Antibody Fv variants against a structural protein from unclassified Caudoviricetes

Target sequence: MSSLPEVKDALYSHLLTLWADKTPVVLDNEANNSEPAEWIRAVIIPLDGAQTTLGRRGNRKYTRAGTIIVSVFTKRGEGSAQADKWAEEIRGMFEGNRVGPAWFLECEVRSIGEDGSYYQVNVDCTFNYEEMK

Starting Fv, numbered sequentially along each chain: VH: EVQLQESGAELVRPGTSVKMSCKAAGYSFKNYFMGWVKQRPGHGLEWIGDIFPYLGFINYNEKFKGKATLTADTSSSTAYMQLSSLTSEDSALYYCARGSPKAYGTFDYWGQGTLVTVSA VL: DIVMTQSPASLSASVGETVTITCRASENIYDYLTWYQQKQGKSPQLLVYNADNLEEGVPSRFSGSGSGTQFSLKINSLQPEDFGSYYCQHNSYYPTTFGTGTKLEIK

Predicted starting complex, target first:
């Protein structure tokens, strides 16, 4: 059983290991003032869960849900191919997999389009984990 | 080629501390978990904890909280473990091991081990 | 903590035989089961992850199976280099724990 901070650790560590410094990575809405040519951003959004067992305090099992959203930013005006390729790589890191304490369901890849200096694609991946309280 | 080189054997007195090192080469040290595992003859393997150097995240087995302290230095690609308040129960072979990217919480490359002997 | 119990604790077999060692978890760990081989005087080496995935470079005579609480490692056509100790490990949640070990001796 795991807490949200432990789940965040696992998911961000997994992303960083597999991304292997391919681009700069920004986590949890940290400021990024460097203006790199290409980069990704990841944010975890927790959702409410349901208690799945009865018990005294500290022995109640909850199934929690959350979403990790990975945004891929590539250079504007150069088409979508690199962003789409990277989005599919990111989908493969999560969709249908177990990552530490989390089980991933499906991921959705959504093209956001051009915004400012970048072309953007999002990968939204839903996961569950269990927590004892 | 991934390589993990641990520091040499230690002969120490009860009640003291020891700090051992694990120097990594051949991969991006900061982006992988580094775990530590205890092995005593006839007692198998015990997971002590792990650290993700880039984020500074550390997980401990509750049995080793207060006993083990994990740190990492990304500039030298070296992980460290300090054991405090040593007793004869701490005499063991200690491995560092790299977290596998294929299965979270498992270890794909291991150091050669650091033998710690606690003797009065 | 999840208790991992291996059987047999030790086993003797001849070259060319097929052997199976088992690992039992005290609660459901799905397929979050890993096997290691440790030869005498050496560090452990990863053999199988996620119950049935063979690590790169491991001979195909090794195979893993199982899910839930019961798991097996099978070695077909045992070779002299296969002797040593075998450990299972769960990675379902913290703390990860290792099995009690199985020592494989070649006759």
């Amino acid at each position: 059983m795991s807490s949200l901070p432990e789940v965040k650790d696992a998911l961000y560590s997994h992303l960083l290991t597999l991304w292997a410094d391919k681009t700069p990575v920004v986590l949890d809405n940290e400021a990024n003032n460097s203006e790199p040519a290409e980069w990704i951003r990841a944010v975890i959004i927790p959702l409410d869960g349901a208690q799945t067992t009865l018990g005294r305090r500290g022995n109640r099992k909850y199934t929690r849900a959350g979403t990790i959203i990975v945004s891929v930013f590539t250079k504007r005006g150069e088409g979508s191919a690199q962003a789409d390729k990277w989005a599919e790589e990111i989908r493969g890191m999560f969709e249908g997999n177990r990552v530490g304490p989390a089980w991933f369901l499906e991921c959705e890849v959504r093209s956001i389009g051009e915004d400012g200096s970048y072309y953007q694609v999002n990968v939204d991946c839903t996961f569950n984990y269990e927590e004892m309280k | 080629e991934v390589q993990l080189q641990e520091s040499g054997a230690e002969l120490v007195r009860p009640g003291t501390s020891v700090k051992m090192s694990c120097k990594a080469a051949g991969y991006s040290f900061k982006n992988y978990f580094m775990g530590w595992v205890k092995q005593r003859p006839g007692h198998g393997l015990e997971w002590i904890g792990d650290i993700f150097p880039y984020l500074g995240f550390i997980n401990y087995n509750e049995k080793f909280k207060g006993k083990a302290t994990l740190t990492a230095d990304t500039s030298s690609s070296t992980a460290y473990m300090q054991l405090s308040s040593l007793t004869s129960e701490d005499s063991a072979l200690y491995y560092c091991a790299r977290g596998s990217p294929k299965a979270y919480g498992t270890f794909d490359y291991w150091g050669q081990g650091t033998l710690v002997t606690v003797s009065a | 903590d999840i208790v991992m119990t291996q059987s047999p604790a030790s086993l003797s077999a001849s070259v060319g035989e097929t052997v199976t060692i088992t690992c039992r978890a005290s609660e459901n760990i799905y397929d979050y089961l890993t096997w290691y081989q440790q030869k005498q005087g050496k560090s452990p080496q990863l053999l199988v992850y996620n119950a049935d995935n063979l690590e790169e470079g491991v001979p195909s005579r090794f195979s893993g199976s199982g899910s839930g609480t019961q798991f097996s490692l099978k070695i077909n056509s045992l070779q002299p280099e296969d002797f040593g100790s075998y450990y299972c490990q769960h990675n379902s949640y913290y703390p990860t724990t290792f099995g009690t070990g199985t020592k494989l001796e070649i006759k």

All structures and binding outcomes here were computed rather than measured.

1. Modeling suggested that, with heavy Asn31 to Leu and light Ser92 to Asp, the binder gained affinity. In CDR-H1, Leu31 gave up a hydrogen bond to target Asp21, kept the contacts with Leu16 and the Thr17 backbone hydrogen bond, and added packing against Ala20. In CDR-L3, Ser92 had only grazed target Gly100, whereas Asp92 formed a salt bridge and a backbone hydrogen bond with Arg98. Light Tyr93 also reached target Met1. Either substitution may have helped, and both entered the parent sequence.

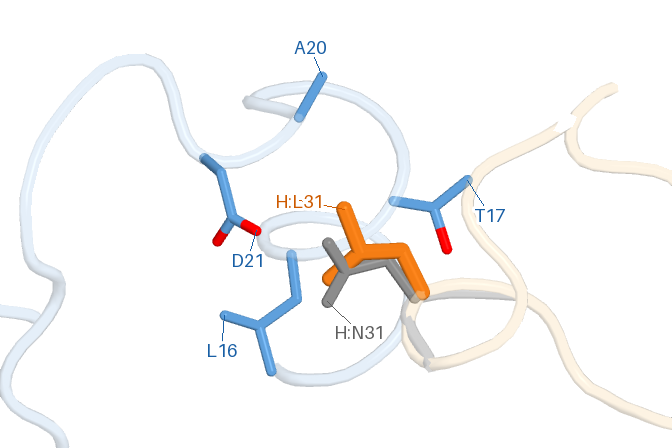
Heavy Asn31 to Leu, with the old side chain gray, the new one orange, and target Leu16, Thr17, Ala20 and Asp21 blue. Only one of the repeated predictions is pictured each time, with dashes for its possible hydrogen bonds; the discussion ignores those that don't recur across predictions.

2. When introduced together, heavy Tyr32 to Asp and Pro101 to Gln severely impaired predicted binding. Tyr32 had rested against Thr17 on the target helix, while Pro101 in CDR-H3 lightly touched His14, Thr17 and Leu18. No reliable complex was modeled. Losing the aromatic ring or the proline's rigidity could have been responsible.

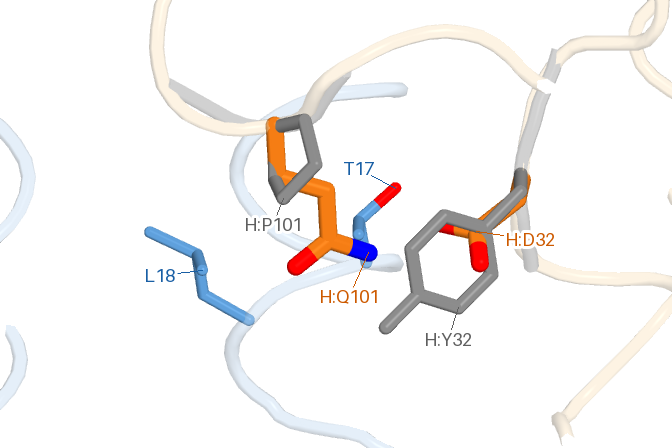
Heavy Tyr32 to Asp and Pro101 to Gln, overlaid on the parent pose near target Thr17 and Leu18.

3. Predicted affinity following heavy Lys30 to Arg and Tyr32 to Gly turned out far lower, with no trustworthy pose. Arginine preserved the charge that had paired with target Asp21, so the likelier cause was glycine, which left no side chain to cover target Thr17.

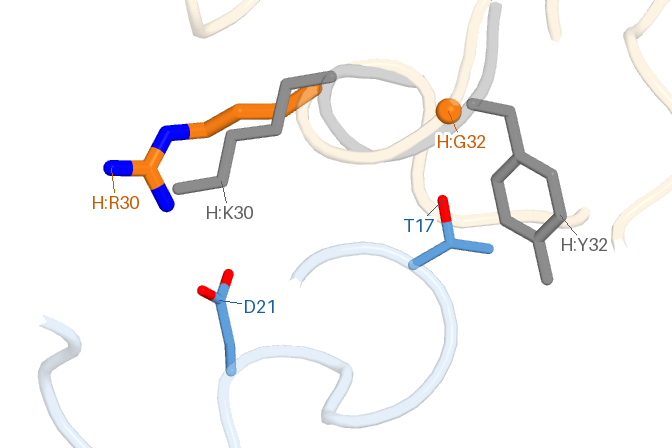
Heavy Lys30 to Arg and Tyr32 to Gly, overlaid on the parent pose near target Thr17 and Asp21.

4. For heavy Phe33 to Tyr and Phe57 to Tyr, computed binding was much weaker, and the binder's placement became uncertain. These rings, in CDR-H1 and CDR-H2, had lain against target Ser13 and Asp9, respectively. One or both sites may have lacked room for a hydroxyl.

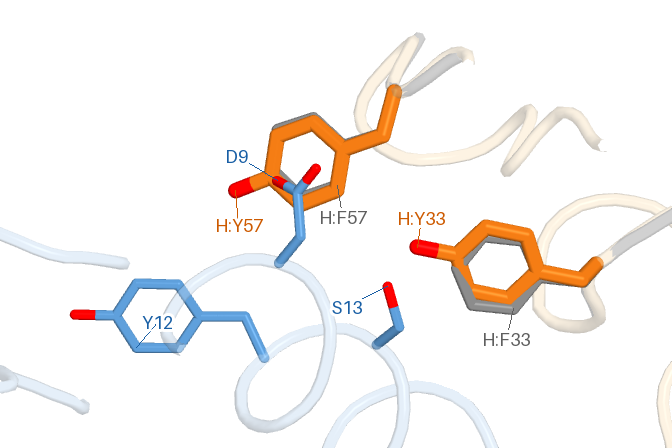
Heavy Phe33 to Tyr and Phe57 to Tyr, overlaid on the parent pose near target Asp9, Tyr12 and Ser13.

5. The variant carrying heavy Tyr32 to Asn and Leu55 to Asp behaved in modeling as a badly compromised binder, without a dependable pose. Leu55 in CDR-H2 had contacted target Leu16 and Leu27, a nonpolar patch probably ill suited to a carboxylate. Asn32 also removed the ring beside target Thr17.

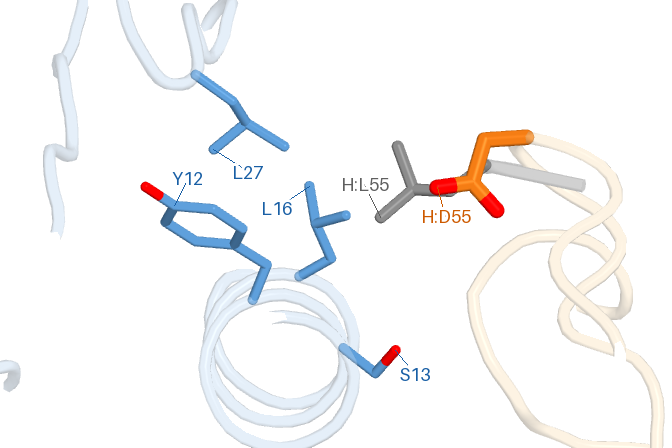
Heavy Leu55 to Asp, overlaid on the parent pose near target Tyr12, Ser13, Leu16 and Leu27.

6. Modeling suggested that, upon heavy Lys30 to Arg and Tyr32 to His, the binder gained affinity. Arg30 maintained the salt bridge to target Asp21, and His32 still packed against Thr17. Heavy Leu55 and Phe57 picked up target Ser13 and Ala10, respectively, while heavy Leu31 lost target Leu16 and light Tyr93 lost target Met1. These shifts did not clearly explain the gain. However, this variant differed from variant 3 only at position 32, supporting the value of a ring there. Both substitutions were carried forward.

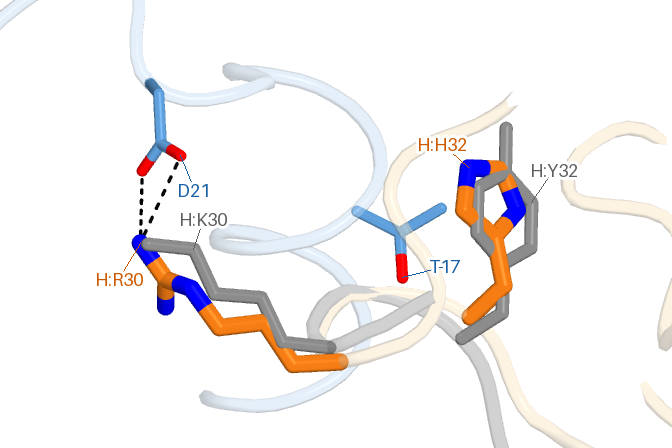
Heavy Lys30 to Arg and Tyr32 to His, with target Thr17 and Asp21.

7. Introducing heavy Tyr104 to Asn and light Tyr93 to Phe sharply impaired predicted binding and left the complex unresolved. Tyr104 in CDR-H3 had covered target Gly100, whereas Tyr93 only brushed target Arg98. A broad ring can lie flat over a glycine, so its replacement was the more plausible cause.

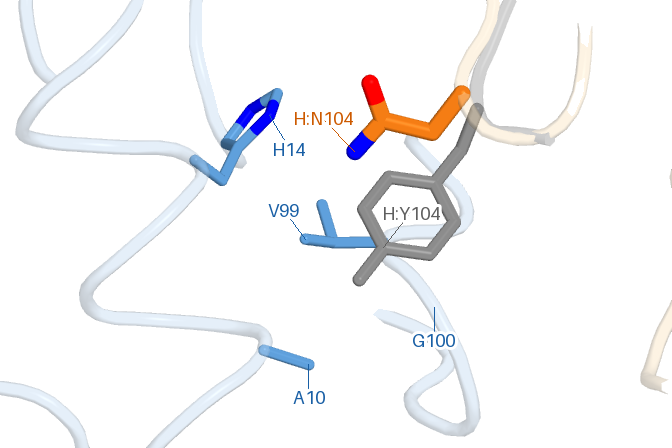
Heavy Tyr104 to Asn, overlaid on the parent pose near target Ala10, His14, Val99 and Gly100.

8. Computed affinity following light Tyr32 to Asn and Asp92 to Asn was essentially unchanged. Position 32 in CDR-L1 went from packing against target Arg98 to skimming it. Asn92 lost both the salt bridge and the backbone hydrogen bond, only grazing target Arg98 and Gly100. These interactions therefore seemed dispensable, but the parent sequence was retained.

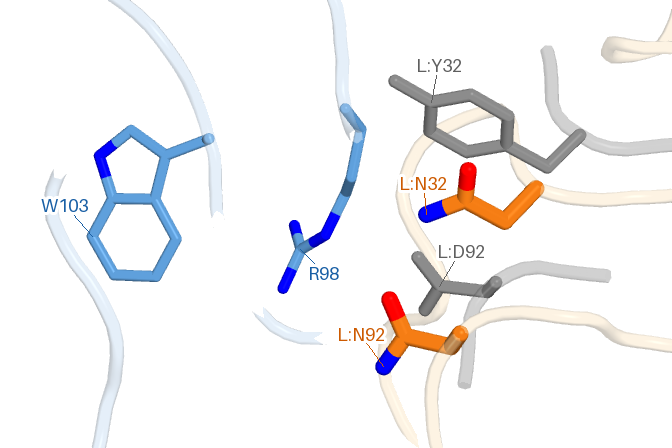
Light Tyr32 to Asn and Asp92 to Asn, with target Arg98 and Trp103.

9. For heavy Phe52 to Gly and light Tyr30 to Arg, predicted binding was far lower, and no convincing pose emerged. Tyr30 in CDR-L1 had made no consistent target contact. Phe52 in CDR-H2 had spanned target Ser13 and Leu16, so glycine probably left a gap against the helix.

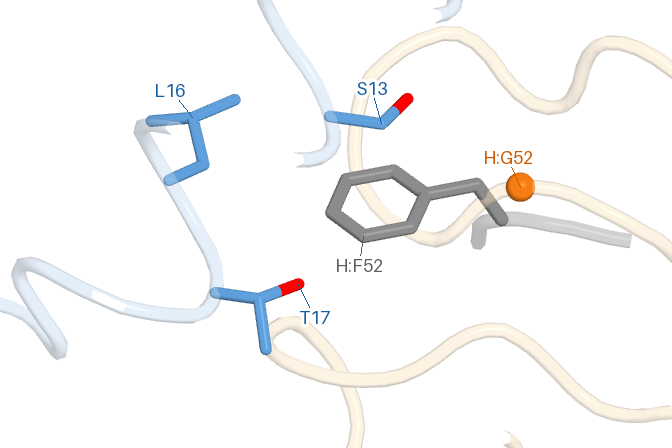
Heavy Phe52 to Gly, overlaid on the parent pose near target Ser13, Leu16 and Thr17.

10. The variant with heavy Leu55 to Val and Tyr104 to Lys was modeled as a much poorer binder, with no reliable placement. Valine may have been too short to reach target Tyr12, Ser13 and Leu16 as leucine had. Lysine, like asparagine earlier, offered no flat face to target Gly100.

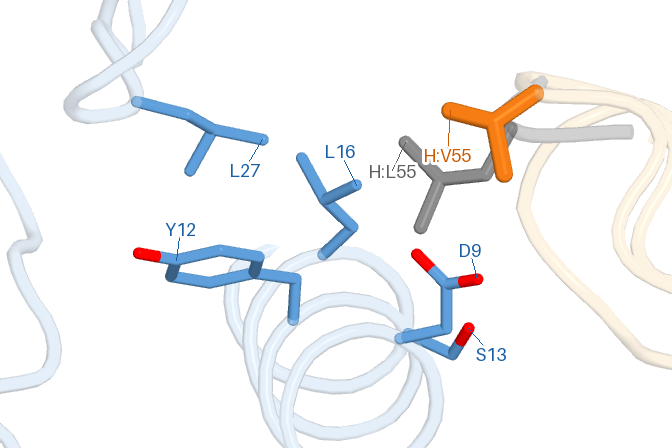
Heavy Leu55 to Val, overlaid on the parent pose near target Tyr12, Ser13, Leu16 and Leu27.

11. Modeling suggested that, upon heavy Leu31 to Tyr and Phe52 to Tyr, the binder lost much of its affinity, along with any well-defined pose. Leu31 had packed against target Ala20 and made the backbone hydrogen bond to Thr17, while Phe52 met target Ser13 and Leu16. Either larger side chain could have crowded the helix.

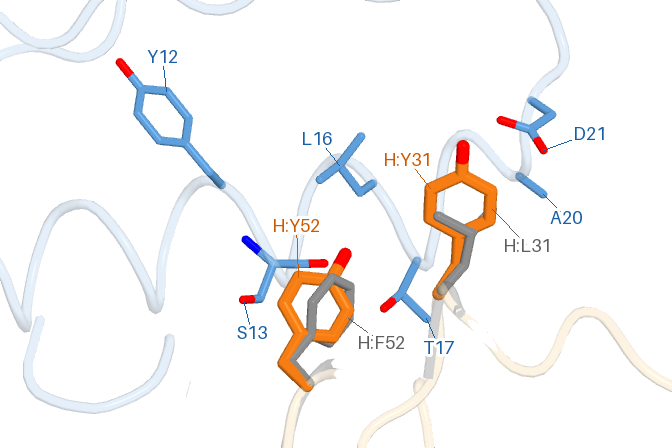
Heavy Leu31 to Tyr and Phe52 to Tyr, overlaid on the parent pose near target Ser13, Leu16, Thr17 and Ala20.

12. When combined, heavy Phe52 to Ile and Phe57 to Tyr greatly impaired predicted binding, yielding no credible complex. Isoleucine kept position 52 nonpolar but may have fitted target Ser13 and Leu16 less well than a ring. Tyr57, shared with variant 4, again added a hydroxyl to the ring beside target Asp9 and Ala10.

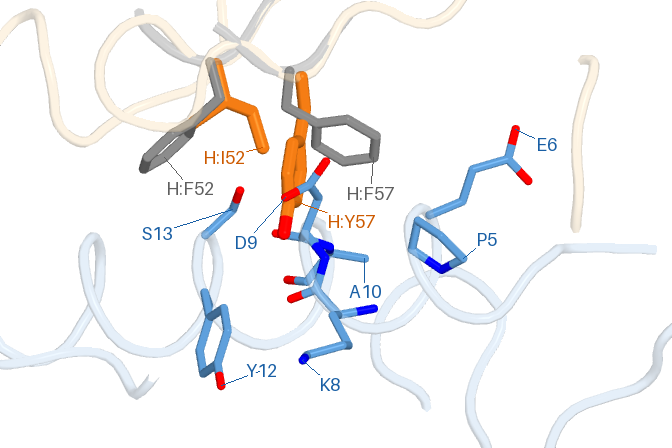
Heavy Phe52 to Ile and Phe57 to Tyr, overlaid on the parent pose near target Asp9, Ala10, Tyr12 and Ser13.

13. Predicted affinity following heavy Leu55 to Lys and Phe57 to Leu fell steeply, and the pose was uncertain. Lysine brought a charge to the largely nonpolar site around target Tyr12 and Leu16, which may have been enough to explain this. The effect of replacing the ring at target Asp9 and Ala10 could not be separated.

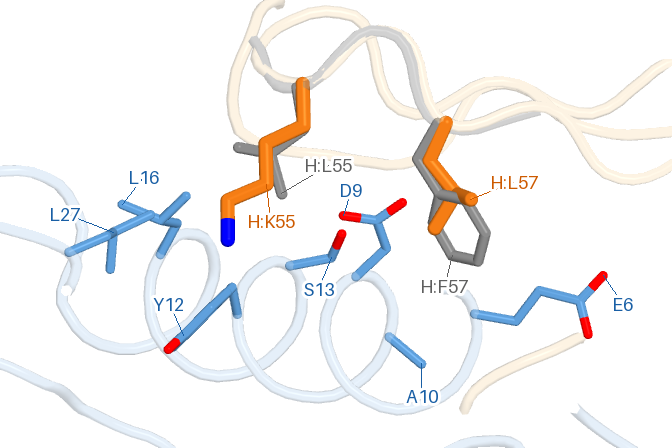
Heavy Leu55 to Lys and Phe57 to Leu, overlaid on the parent pose near target Asp9, Ala10, Tyr12 and Leu16.

14. For heavy Phe57 to Ile and light Pro95 to Thr, computed binding was much stronger. Ile57 kept target Asp9 but released Ala10, and position 95 in CDR-L3 made no stable target contact before or after. Nearby, light Tyr93 gained target Pro101 and light Tyr94 gained target Glu6, while light Asp92 lost its backbone hydrogen bond to target Arg98. The smaller residue at 57, or removal of the proline, may have let CDR-L3 settle against the target. Both substitutions joined the parent sequence.

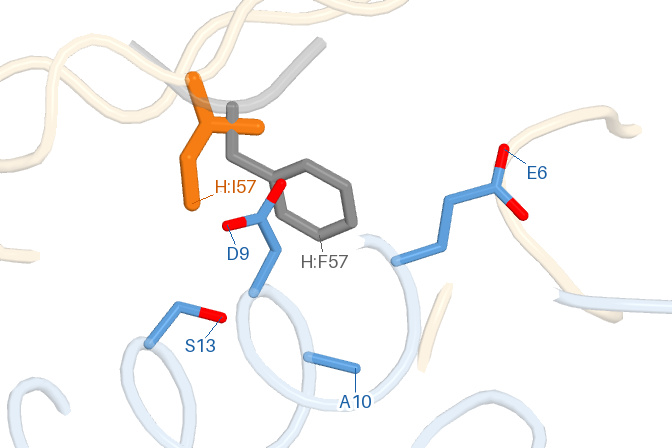
Heavy Phe57 to Ile, with target Glu6, Asp9, Ala10 and Ser13.

15. The variant with heavy Ile57 to Lys and light Tyr93 to Phe behaved as a weaker binder in modeling. Lys57 still packed against target Asp9 and added a salt bridge to it. Phe93 kept target Pro101 but exchanged Met1 and Ser2 for Asp9, Ala10 and Gly100. The new ion pair may not have repaid the cost of shedding water, or the ring's new position may have been less favorable. Neither substitution was kept.

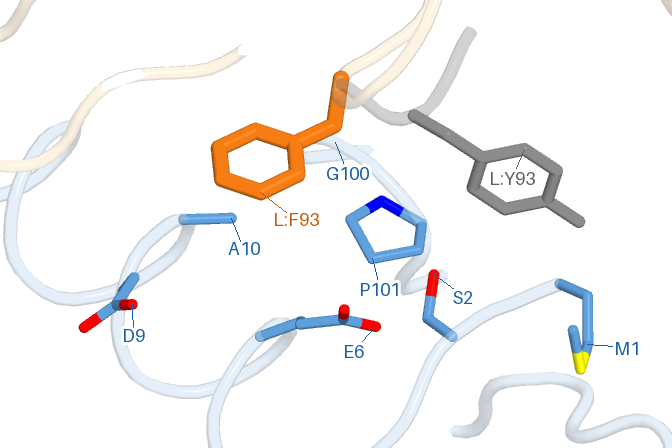
Light Tyr93 to Phe, with target Met1, Ser2, Asp9, Ala10, Gly100 and Pro101.

Variant 14 was the best design overall, with a confidently modeled interface and far stronger predicted binding than the starting Fv. It carried heavy Arg30, Leu31, His32 and Ile57, and light Asp92 and Thr95.

Final sequence: VH: EVQLQESGAELVRPGTSVKMSCKAAGYSFRLHFMGWVKQRPGHGLEWIGDIFPYLGIINYNEKFKGKATLTADTSSSTAYMQLSSLTSEDSALYYCARGSPKAYGTFDYWGQGTLVTVSA VL: DIVMTQSPASLSASVGETVTITCRASENIYDYLTWYQQKQGKSPQLLVYNADNLEEGVPSRFSGSGSGTQFSLKINSLQPEDFGSYYCQHNDYYTTTFGTGTKLEIK

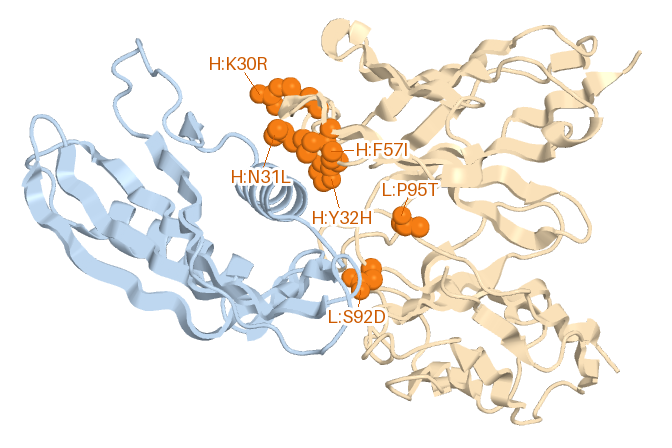
The final complex, with the target pale blue, the binder pale orange, and side chains differing from the start as orange spheres.

The predictions favored close, mostly nonpolar packing by the heavy chain along the target helix from Asp9 to Thr17. This meant phenylalanine at heavy 33 and 52 against target Ser13, with Phe52, Tyr54 and Leu55 covering target Leu16, and isoleucine at heavy 57 against target Asp9. They also favored a ring at heavy 32 over target Thr17, leucine at heavy 31 beside target Ala20, a positive charge at heavy 30 for target Asp21, and tyrosine at heavy 104 over target Gly100. Light Tyr93 and Tyr94 extended the interface to the target's N-terminal region, while light-chain contacts with target Arg98 appeared less important.

The models argued against small ringless residues at heavy 32, charged or shorter residues at heavy 55, replacing heavy Phe52 or Tyr104, and tyrosine at heavy 31, 33 or 57. Because substitutions were made in pairs, these preferences for individual positions remained inferences.